# Reshaping an antibody against a DUF3237 domain-containing protein

The target is a DUF3237 domain-containing protein: MGLGEKLFEEVGKITNFKVVKVHPLEGITTEISFASDVRGIGRFPSGKNLASGTMTRYPHGIIDATWQGTLTTENDEQFVWWSHEKGKVLQGGKINGLNIVTGFTNSQNLSWMNTLIIVVELAASVNSDEFCAVAYEWSEKDG

The starting antibody Fv, numbered sequentially along each chain: VH: QVQLQESGPGLVKPSQTLSLTCSFSGFSLNEKNVGVGWIRQPSGKGLEWLAYIYWDDDKRYNPSLKSRLTISKDTSKNQVSLKITSVTAADTAVYFCARGDTYYFEYWGQGTLVTVSS VL: DIQMTQSTSSLSASVGDRVTITCRASQRISLYLAWYQQKPGKAVKLLIYYALMLQSGVPSRFSGSGSGTDYTLTISSLQQEDFATYFCQQYEDEPLTFGQGTKLEIK

Folding the sequences together gives this model.
Amino acid sequence: MGLGEKLFEEVGKITNFKVVKVHPLEGITTEISFASDVRGIGRFPSGKNLASGTMTRYPHGIIDATWQGTLTTENDEQFVWWSHEKGKVLQGGKINGLNIVTGFTNSQNLSWMNTLIIVVELAASVNSDEFCAVAYEWSEKDG
Amino acid sequence: QVQLQESGPGLVKPSQTLSLTCSFSGFSLNEKNVGVGWIRQPSGKGLEWLAYIYWDDDKRYNPSLKSRLTISKDTSKNQVSLKITSVTAADTAVYFCARGDTYYFEYWGQGTLVTVSS
Amino acid sequence: DIQMTQSTSSLSASVGDRVTITCRASQRISLYLAWYQQKPGKAVKLLIYYALMLQSGVPSRFSGSGSGTDYTLTISSLQQEDFATYFCQQYEDEPLTFGQGTKLEIK
Repeated sequence: MGLGEKLFEEVGKITNFKVVKVHPLEGITTEISFASDVRGIGRFPSGKNLASGTMTRYPHGIIDATWQGTLTTENDEQFVWWSHEKGKVLQGGKINGLNIVTGFTNSQNLSWMNTLIIVVELAASVNSDEFCAVAYEWSEKDG
Repeated sequence: QVQLQESGPGLVKPSQTLSLTCSFSGFSLNEKNVGVGWIRQPSGKGLEWLAYIYWDDDKRYNPSLKSRLTISKDTSKNQVSLKITSVTAADTAVYFCARGDTYYFEYWGQGTLVTVSS
Repeated sequence: DIQMTQSTSSLSASVGDRVTITCRASQRISLYLAWYQQKPGKAVKLLIYYALMLQSGVPSRFSGSGSGTDYTLTISSLQQEDFATYFCQQYEDEPLTFGQGTKLEIK
């Protein structure tokens, strides 16, 4: 079992955030909005992503988050999506995360996307509002 | 396995046209969003991007050289070609082809030296 | 045109050292930056893309950081095979442009 075909690459920027809970032993919970550019690979469409979510950073550097958003493709098609993230804050404030993403579209041209399970590797920094990501189809490998 | 290999004339006289061919395997330019670029490196100097061609025949050129460059592909032969007209000694360099689907170059050839000399 | 500057042309280090190589863009490039390794007689090798992402098959001692105009390649514990020339490249806008290179030499 492993990662399949690369689906897209993404660069994005946090557009808004709000700290909603602070606890010295349970961590910090933040509501976050972001916008990003998605560069599709192969059949995956390019477009612009608008999203929001809730992220909790625990004192030991583990991150749990949930996200939701919409990808508007270059052909003005919509793919709505939801994800769950697990991440880590590493030395120097670097954040590495993994998202499991599923979504839905009414577009006939993109209906193949309705069955995708998308694995997104994310990199960011606690000191920056920019992030990048690379996404793969989760699929069974032969071998 | 993705592999690219450059071939060229080795030696070209000034004012002639330099023709380069990139032969590749492990992918096809029929695949959506696949692209191949040309980069050169004069001896002891940095890298200079020359041109890029996409699977849909979209072509991009370095503006400083655009009037002298022509990039083309032959998808059936898995080849990309670059021509540089009116060469001078300044065109002496190692020439690389590279696959780069999103404008950074994931796979490179080993390079071929072209010398412009009388 | 976006100019990429690697202010250090040559850098001496010993096996086991932590090494940093810097690259500055003449304007903001929003993480559209790659790092390459070049050795004589060998194909150029991609190390880092989107400034932060490690290319598959590249050892984890390599890492990238930075944002805006200032970017850094770090080798956490230098190995014998890491002595090479390192280039940055921006791909925010055309023409695609490279830094001048930083040669990493054995001390």

All structures and binding effects here come from computation, not from measurement.

## The CDR-L1, CDR-L2 and CDR-H1 contacts

Q: Is light-chain S30D+L31Q+L52F a predicted improvement over the starting design, our first incumbent?

A: No, it is a large predicted step backward. In the incumbent, light-chain Ser30 grazes target Val11 and Glu130, and light-chain Leu31 rests on target Glu130 and Phe131. Light-chain Leu52 nestles against target Ala123, Ala124 and Cys132, with a backbone hydrogen bond to Lys94. The mutant cannot be placed reliably. Phenylalanine may be too bulky here, but any of the swaps could be responsible.

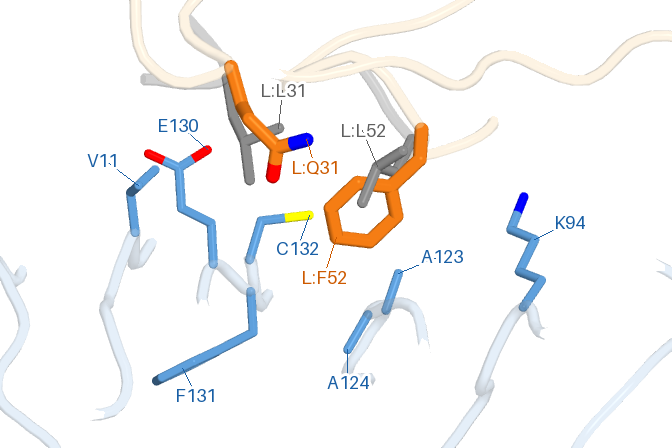
Light-chain L52F and L31Q are laid onto the earlier pose near target Glu130, Phe131 and Cys132, with old side chains gray, new ones orange and target residues blue. Throughout, dashed lines are the polar contacts of just the one model drawn; only those that persist from model to model count as bonds in the text.

Q: Is heavy-chain N33G expected to bind more tightly or more loosely than the incumbent?

A: Neither; it is predicted to bind about as well. Heavy-chain Asn33, in CDR-H1, hydrogen-bonds to the backbone of target Gly40, whereas glycine makes no lasting contact. That bond appears dispensable, and the incumbent stays.

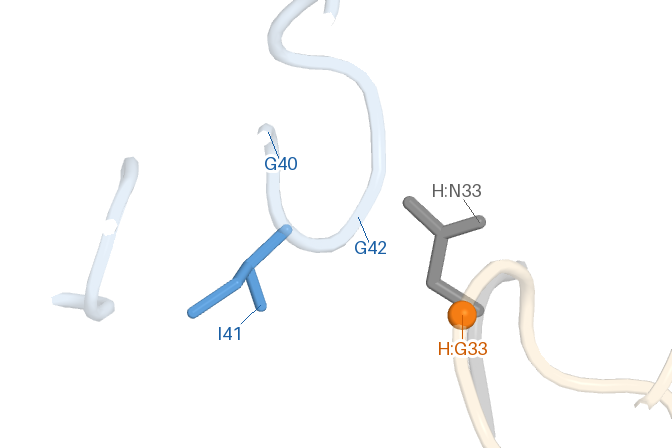
Heavy-chain N33G is shown beside target Gly40, Ile41 and Gly42.

Q: Does the modelled antibody bind better with heavy-chain D58G+D101L and light-chain Y32R?

A: Yes, predicted binding is better, and this mutant becomes the incumbent. In CDR-H3, heavy-chain Leu101 reaches target Ile41, where aspartate has no stable contact. Light-chain Arg32 trades tyrosine's packing on target Val11 for a salt bridge to Asp37, although it also approaches the target's positive Arg39. Heavy-chain position 58 stays off the target. The hydrophobic contact and the charge pair are both plausible contributors.

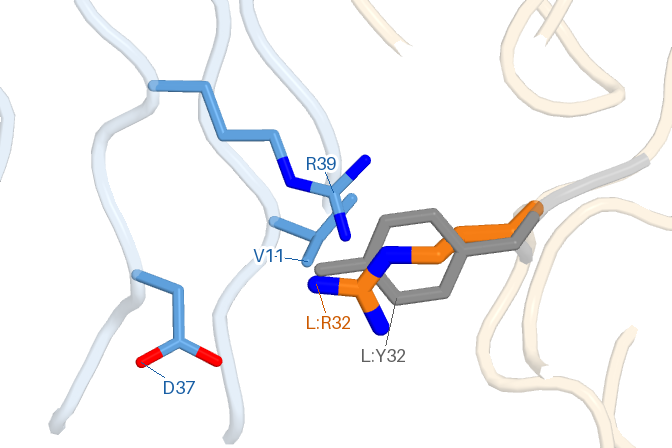
Light-chain Y32R is shown with target Val11, Asp37 and Arg39.

## The target's strands around Glu9 and Cys132

Q: Is heavy-chain K32Q+Y104T with light-chain M53V predicted to improve on the incumbent?

A: No, computed binding is far worse. In the incumbent, heavy-chain Lys32 lies against target Gly42, and heavy-chain Tyr104 both touches and hydrogen-bonds to target Glu9. Light-chain Met53 stretches over target Glu121, Ala123 and Cys132 through Val134. Shorter side chains may fail to reach these partners, but the mutant has no trustworthy pose to confirm it.

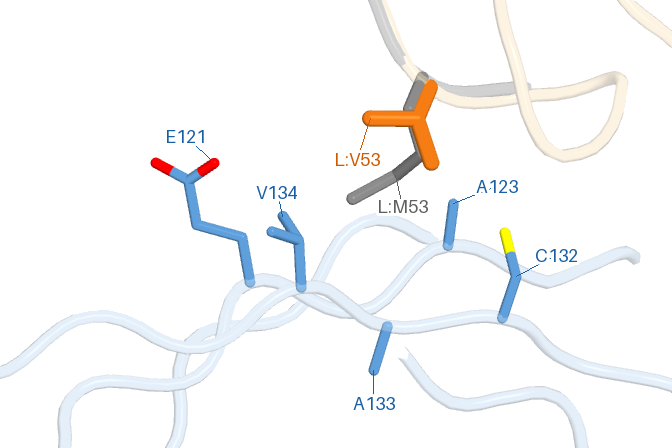
Light-chain M53V is laid onto the earlier pose near target Glu121, Cys132 and Val134.

Q: Does heavy-chain N33G+T102N+Y103D tighten or loosen predicted binding?

A: It tightens predicted binding, and all three swaps carry forward. Heavy-chain Asn102 keeps threonine's hydrogen bond to target Glu9 and its packing against Arg39, while heavy-chain position 103 only brushes that arginine before and after. Heavy-chain Gly33 gives up the bond to target Gly40, but its neighbor Lys32 gains a backbone-to-backbone hydrogen bond with target Gly42. The loop may be settling more comfortably, though N33G alone makes no difference in the starting design, so the gain belongs to the combination.

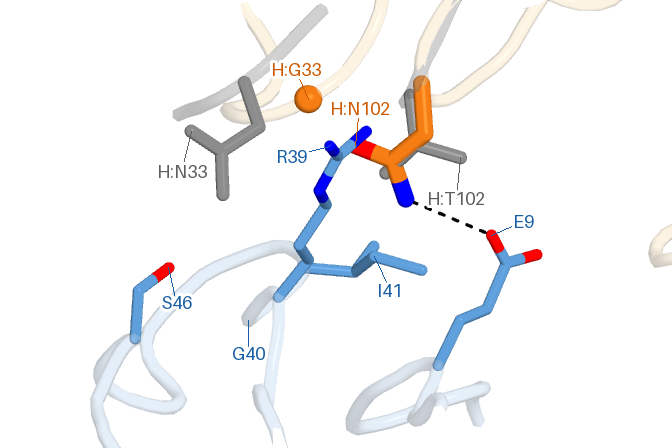
Heavy-chain T102N and N33G are shown with target Glu9, Arg39 and Gly40.

Q: Is binding expected to be better with heavy-chain N102E and light-chain Y49F+Y50P?

A: No, it is predicted to be much worse. Target Glu9 loses its hydrogen bonds from heavy-chain Asn102, light-chain Tyr50 and even the unchanged heavy-chain Tyr104. Heavy-chain Lys32 also loses a bond to the backbone of target Phe44. Light-chain Phe49 now leans on Glu9, light-chain Pro50 still meets target Val11 and Cys132, and heavy-chain Asp103 gains a salt bridge to target Arg39. These probably cannot make up for stripping a carboxylate of its partners and placing another acid nearby.

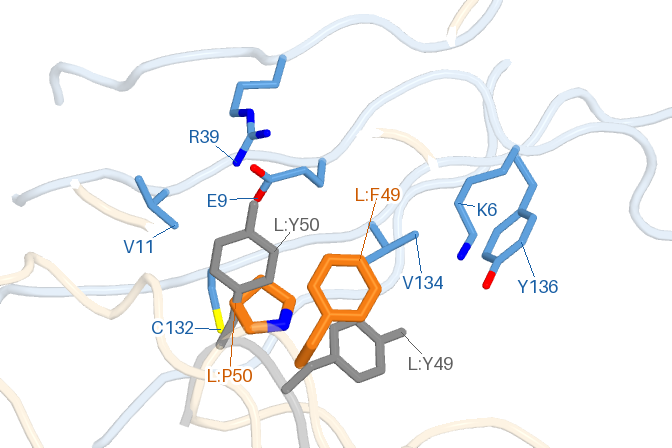
Light-chain Y50P and Y49F are shown with target Glu9, Val11 and Cys132.

Q: Is heavy-chain E31D with light-chain R32E+M53T a computed improvement?

A: No, it is a major predicted setback, with no dependable pose. Heavy-chain Asp31 keeps a negative charge at a position near target Glu5. Light-chain Glu32 puts an acid where arginine pairs with target Asp37, which could turn attraction into repulsion. Light-chain Thr53 may be too short to cover target Glu121, Cys132 and Val134 as methionine does. Their effects cannot be separated.

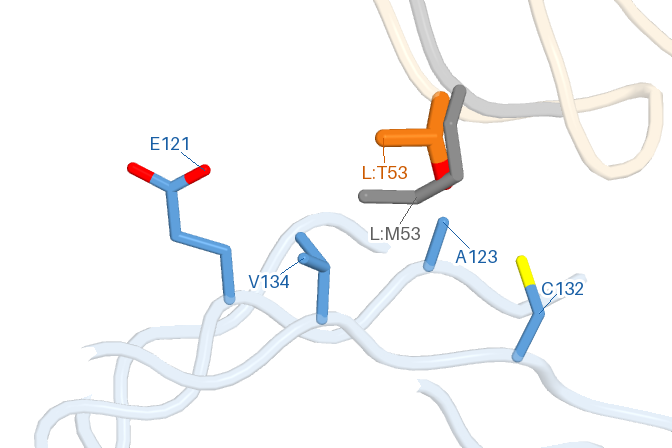
Light-chain M53T is shown with target Glu121, Cys132 and Val134.

## The CDR-H2 and CDR-L1 flanks

Q: Should we expect tighter or looser binding from heavy-chain G58K?

A: Neither; predicted binding is about the same. Neither glycine nor lysine at this CDR-H2 position holds a contact with the target, which likely explains the indifference. The incumbent keeps glycine.

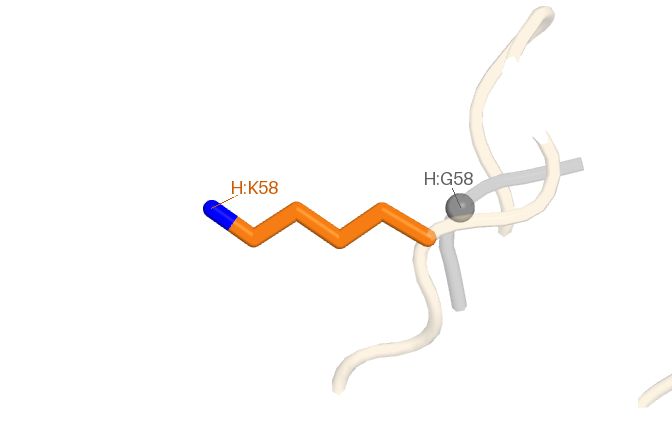
Heavy-chain G58K is shown with no target residue near enough to draw.

Q: Does the antibody bind better in the model with light-chain S30G?

A: No, modelled binding is about the same, so serine stays. Both residues merely skim target Val11 and Glu130. A hydrogen bond appears between light-chain Ser67 and target Ser128 without evident benefit.

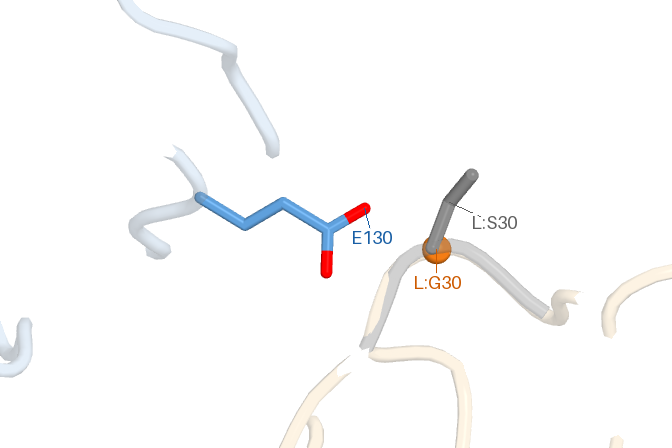
Light-chain S30G is shown beside target Glu130.

## The light chain across the target's strands

Q: Is light-chain L52V a predicted improvement over the incumbent?

A: No, it is a step backward in predicted binding. Valine only grazes target Ala123 and Cys132, losing leucine's close fit against them and Ala124, along with the backbone hydrogen bond to target Lys94. Light-chain Met53 also slips off target Glu121. Both side chains are hydrophobic, so this lone swap suggests that length and shape matter here.

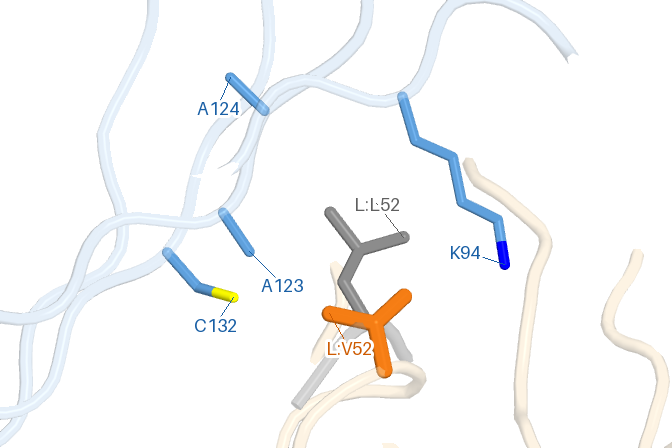
Light-chain L52V is shown with target Lys94, Ala123, Ala124 and Cys132.

Q: Is heavy-chain E31I with light-chain R32Y+M53E predicted to bind more tightly or more loosely?

A: Neither; it is expected to bind about as well, and the incumbent stays. Heavy-chain Ile31 removes a like charge near target Glu5 and brushes Gly42. Light-chain Tyr32 gives up the salt bridge to target Asp37 but lies against Val11 and Arg39 without repulsion. Light-chain Glu53 still covers target Cys132 and Val134, though it sits near the acidic Glu121. The backbone of heavy-chain Asn102 gains a hydrogen bond to target Arg39. Gains and losses may cancel.

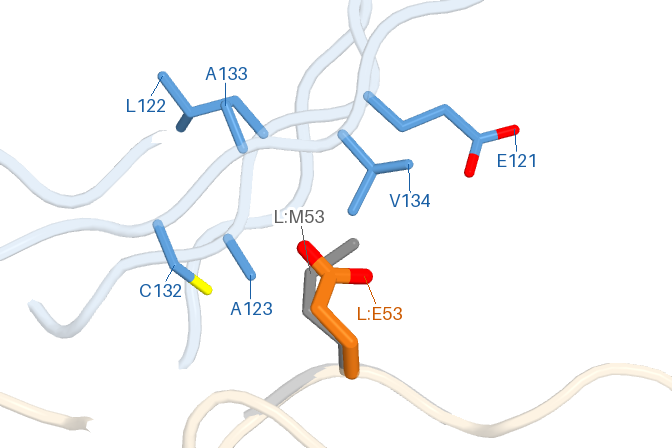
Light-chain M53E is shown with target Glu121, Cys132 and Val134.

Q: Does predicted binding get better with heavy-chain N102D and light-chain S30G+R32E?

A: No, the prediction is far worse, and the antibody shifts. Heavy-chain Asp102 leaves target Glu9 and Arg39 for Lys94, Ser125 and Asn127, while light-chain Gly30 and Glu32 drift toward target Asn96. The salt bridges from light-chain Arg32 to target Asp37 and from light-chain Arg28 to target Glu130 disappear, as does heavy-chain Lys32's bond to target Phe44. Since S30G alone is neutral, suspicion falls on the new acids, each replacing the partner of a target carboxylate.

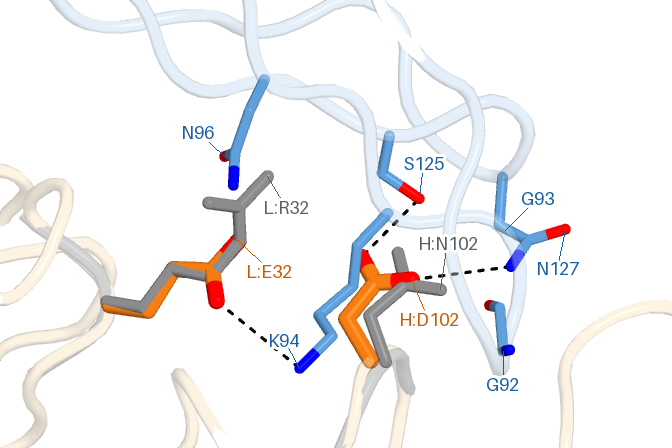
Heavy-chain N102D and light-chain R32E are shown near target Lys94, Asn96, Ser125 and Asn127, with the old binder laid onto the new pose.

## The heavy chain at the target's Ile41 loop

Q: Is heavy-chain E31N+K32Y with light-chain Y49N expected to be an improvement?

A: No, predicted binding falls sharply. Heavy-chain Tyr32 preserves lysine's packing and backbone bond with target Gly42, but not its hydrogen bond to the backbone of Phe44. Heavy-chain Asn31 sheds the like charge near target Glu5 and makes no stable contact. Light-chain Asn49 brushes only target Glu9, where tyrosine also skims Lys6, Val134 and Tyr136, while light-chain Met53 gains contact with target Ala123. The lost Phe44 bond may matter, but these modest changes do not fully explain the drop.

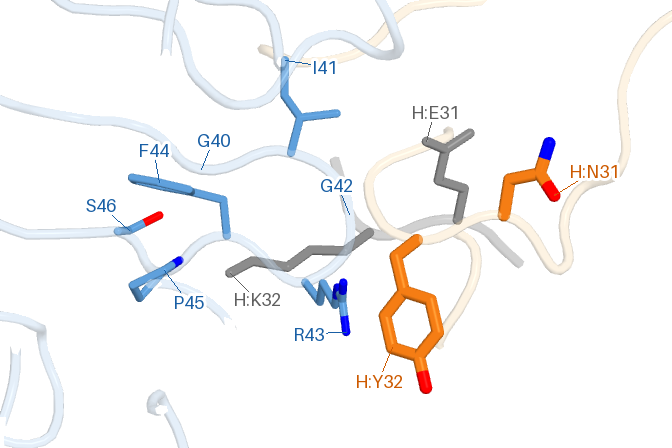
Heavy-chain K32Y and E31N are shown along target Gly40 through Ser46.

Q: Does heavy-chain V34Y make modelled binding tighter or looser?

A: Tighter, by prediction, and this mutant becomes the incumbent. Heavy-chain Val34 has no lasting contact, whereas tyrosine reaches target Ile41. Heavy-chain Glu31 also settles against target Gly42. The larger ring probably helps shield the hydrophobic isoleucine from water.

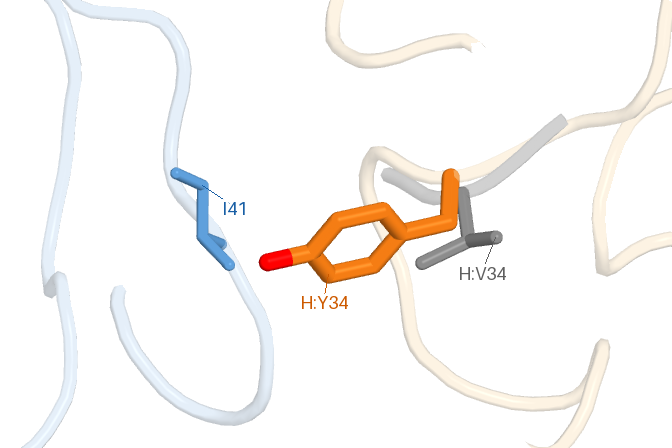
Heavy-chain V34Y is shown beside target Ile41.

Q: Is the antibody predicted to bind better with heavy-chain K32L?

A: No, it is predicted to bind far worse, and in a different pose. Heavy-chain Lys32 lies along target Gly40 and Gly42 and hydrogen-bonds to the backbone at Gly42 and Phe44. Leucine keeps none of this. Lysine's long, flexible chain and hydrogen-donating tip seem to suit this exposed backbone, which also fits the poor showing of the mutants with glutamine or tyrosine here.

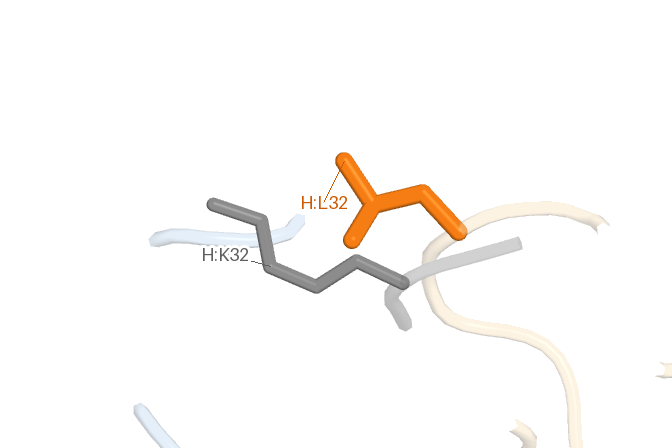
Heavy-chain K32L is shown with the old binder laid onto the new pose and no target residue near enough to draw.

Q: Is heavy-chain N102H a predicted improvement over the incumbent?

A: No, it is predicted to be on par, so asparagine stays. Histidine keeps the hydrogen bond to target Glu9 and the contact with Arg39. It adds packing against target Glu9 and Ile41 and a bond to the Gly40 backbone. The contacts do not explain why these extras bring no gain.

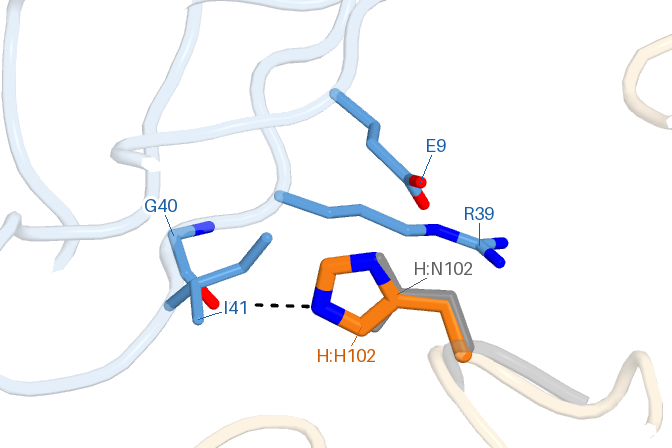
Heavy-chain N102H is shown with target Glu9, Arg39, Gly40 and Ile41.

## The whole interface

The best design carries heavy-chain N33G+V34Y+D58G+D101L+T102N+Y103D and light-chain Y32R. It is predicted to bind far better than the start, with a confidently modelled interface.

Its sequence: VH: QVQLQESGPGLVKPSQTLSLTCSFSGFSLNEKGYGVGWIRQPSGKGLEWLAYIYWDDGKRYNPSLKSRLTISKDTSKNQVSLKITSVTAADTAVYFCARGLNDYFEYWGQGTLVTVSS VL: DIQMTQSTSSLSASVGDRVTITCRASQRISLRLAWYQQKPGKAVKLLIYYALMLQSGVPSRFSGSGSGTDYTLTISSLQQEDFATYFCQQYEDEPLTFGQGTKLEIK

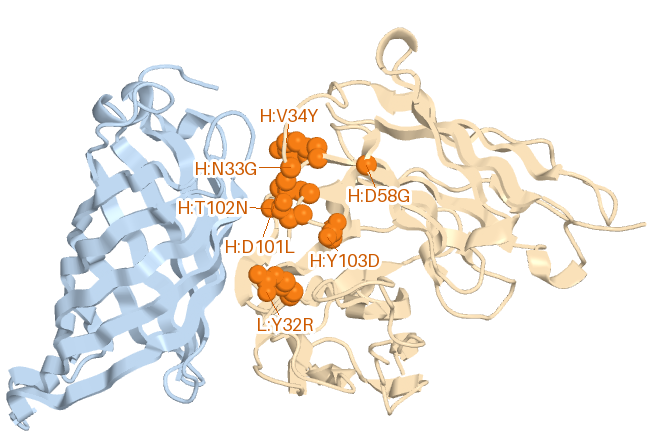
The final complex shows the target in pale blue and the binder in pale orange, with side chains that differ from the start as orange spheres.

At the target's loop from Gly40 to Phe44, the predictions favor heavy-chain Lys32 against the backbone and large side chains over Ile41. Heavy-chain Tyr34 helps there as a lone swap, while heavy-chain Leu101 is supported only in combination.

On the strands, they favor hydrogen-bond donors around target Glu9: light-chain Tyr50, heavy-chain Tyr104, and asparagine or histidine at heavy-chain 102. Near target Cys132 they favor leucine at light-chain 52 and, less certainly, a long side chain such as methionine at 53. Light-chain 32 accommodates arginine, which pairs with target Asp37, or tyrosine, which rests on target Val11.

The predictions most clearly disfavor replacing heavy-chain Lys32 or shortening light-chain Leu52. Combined swaps also warn against acids at heavy-chain 102 or light-chain 32, short branched residues at light-chain 53, and removing the donors around target Glu9.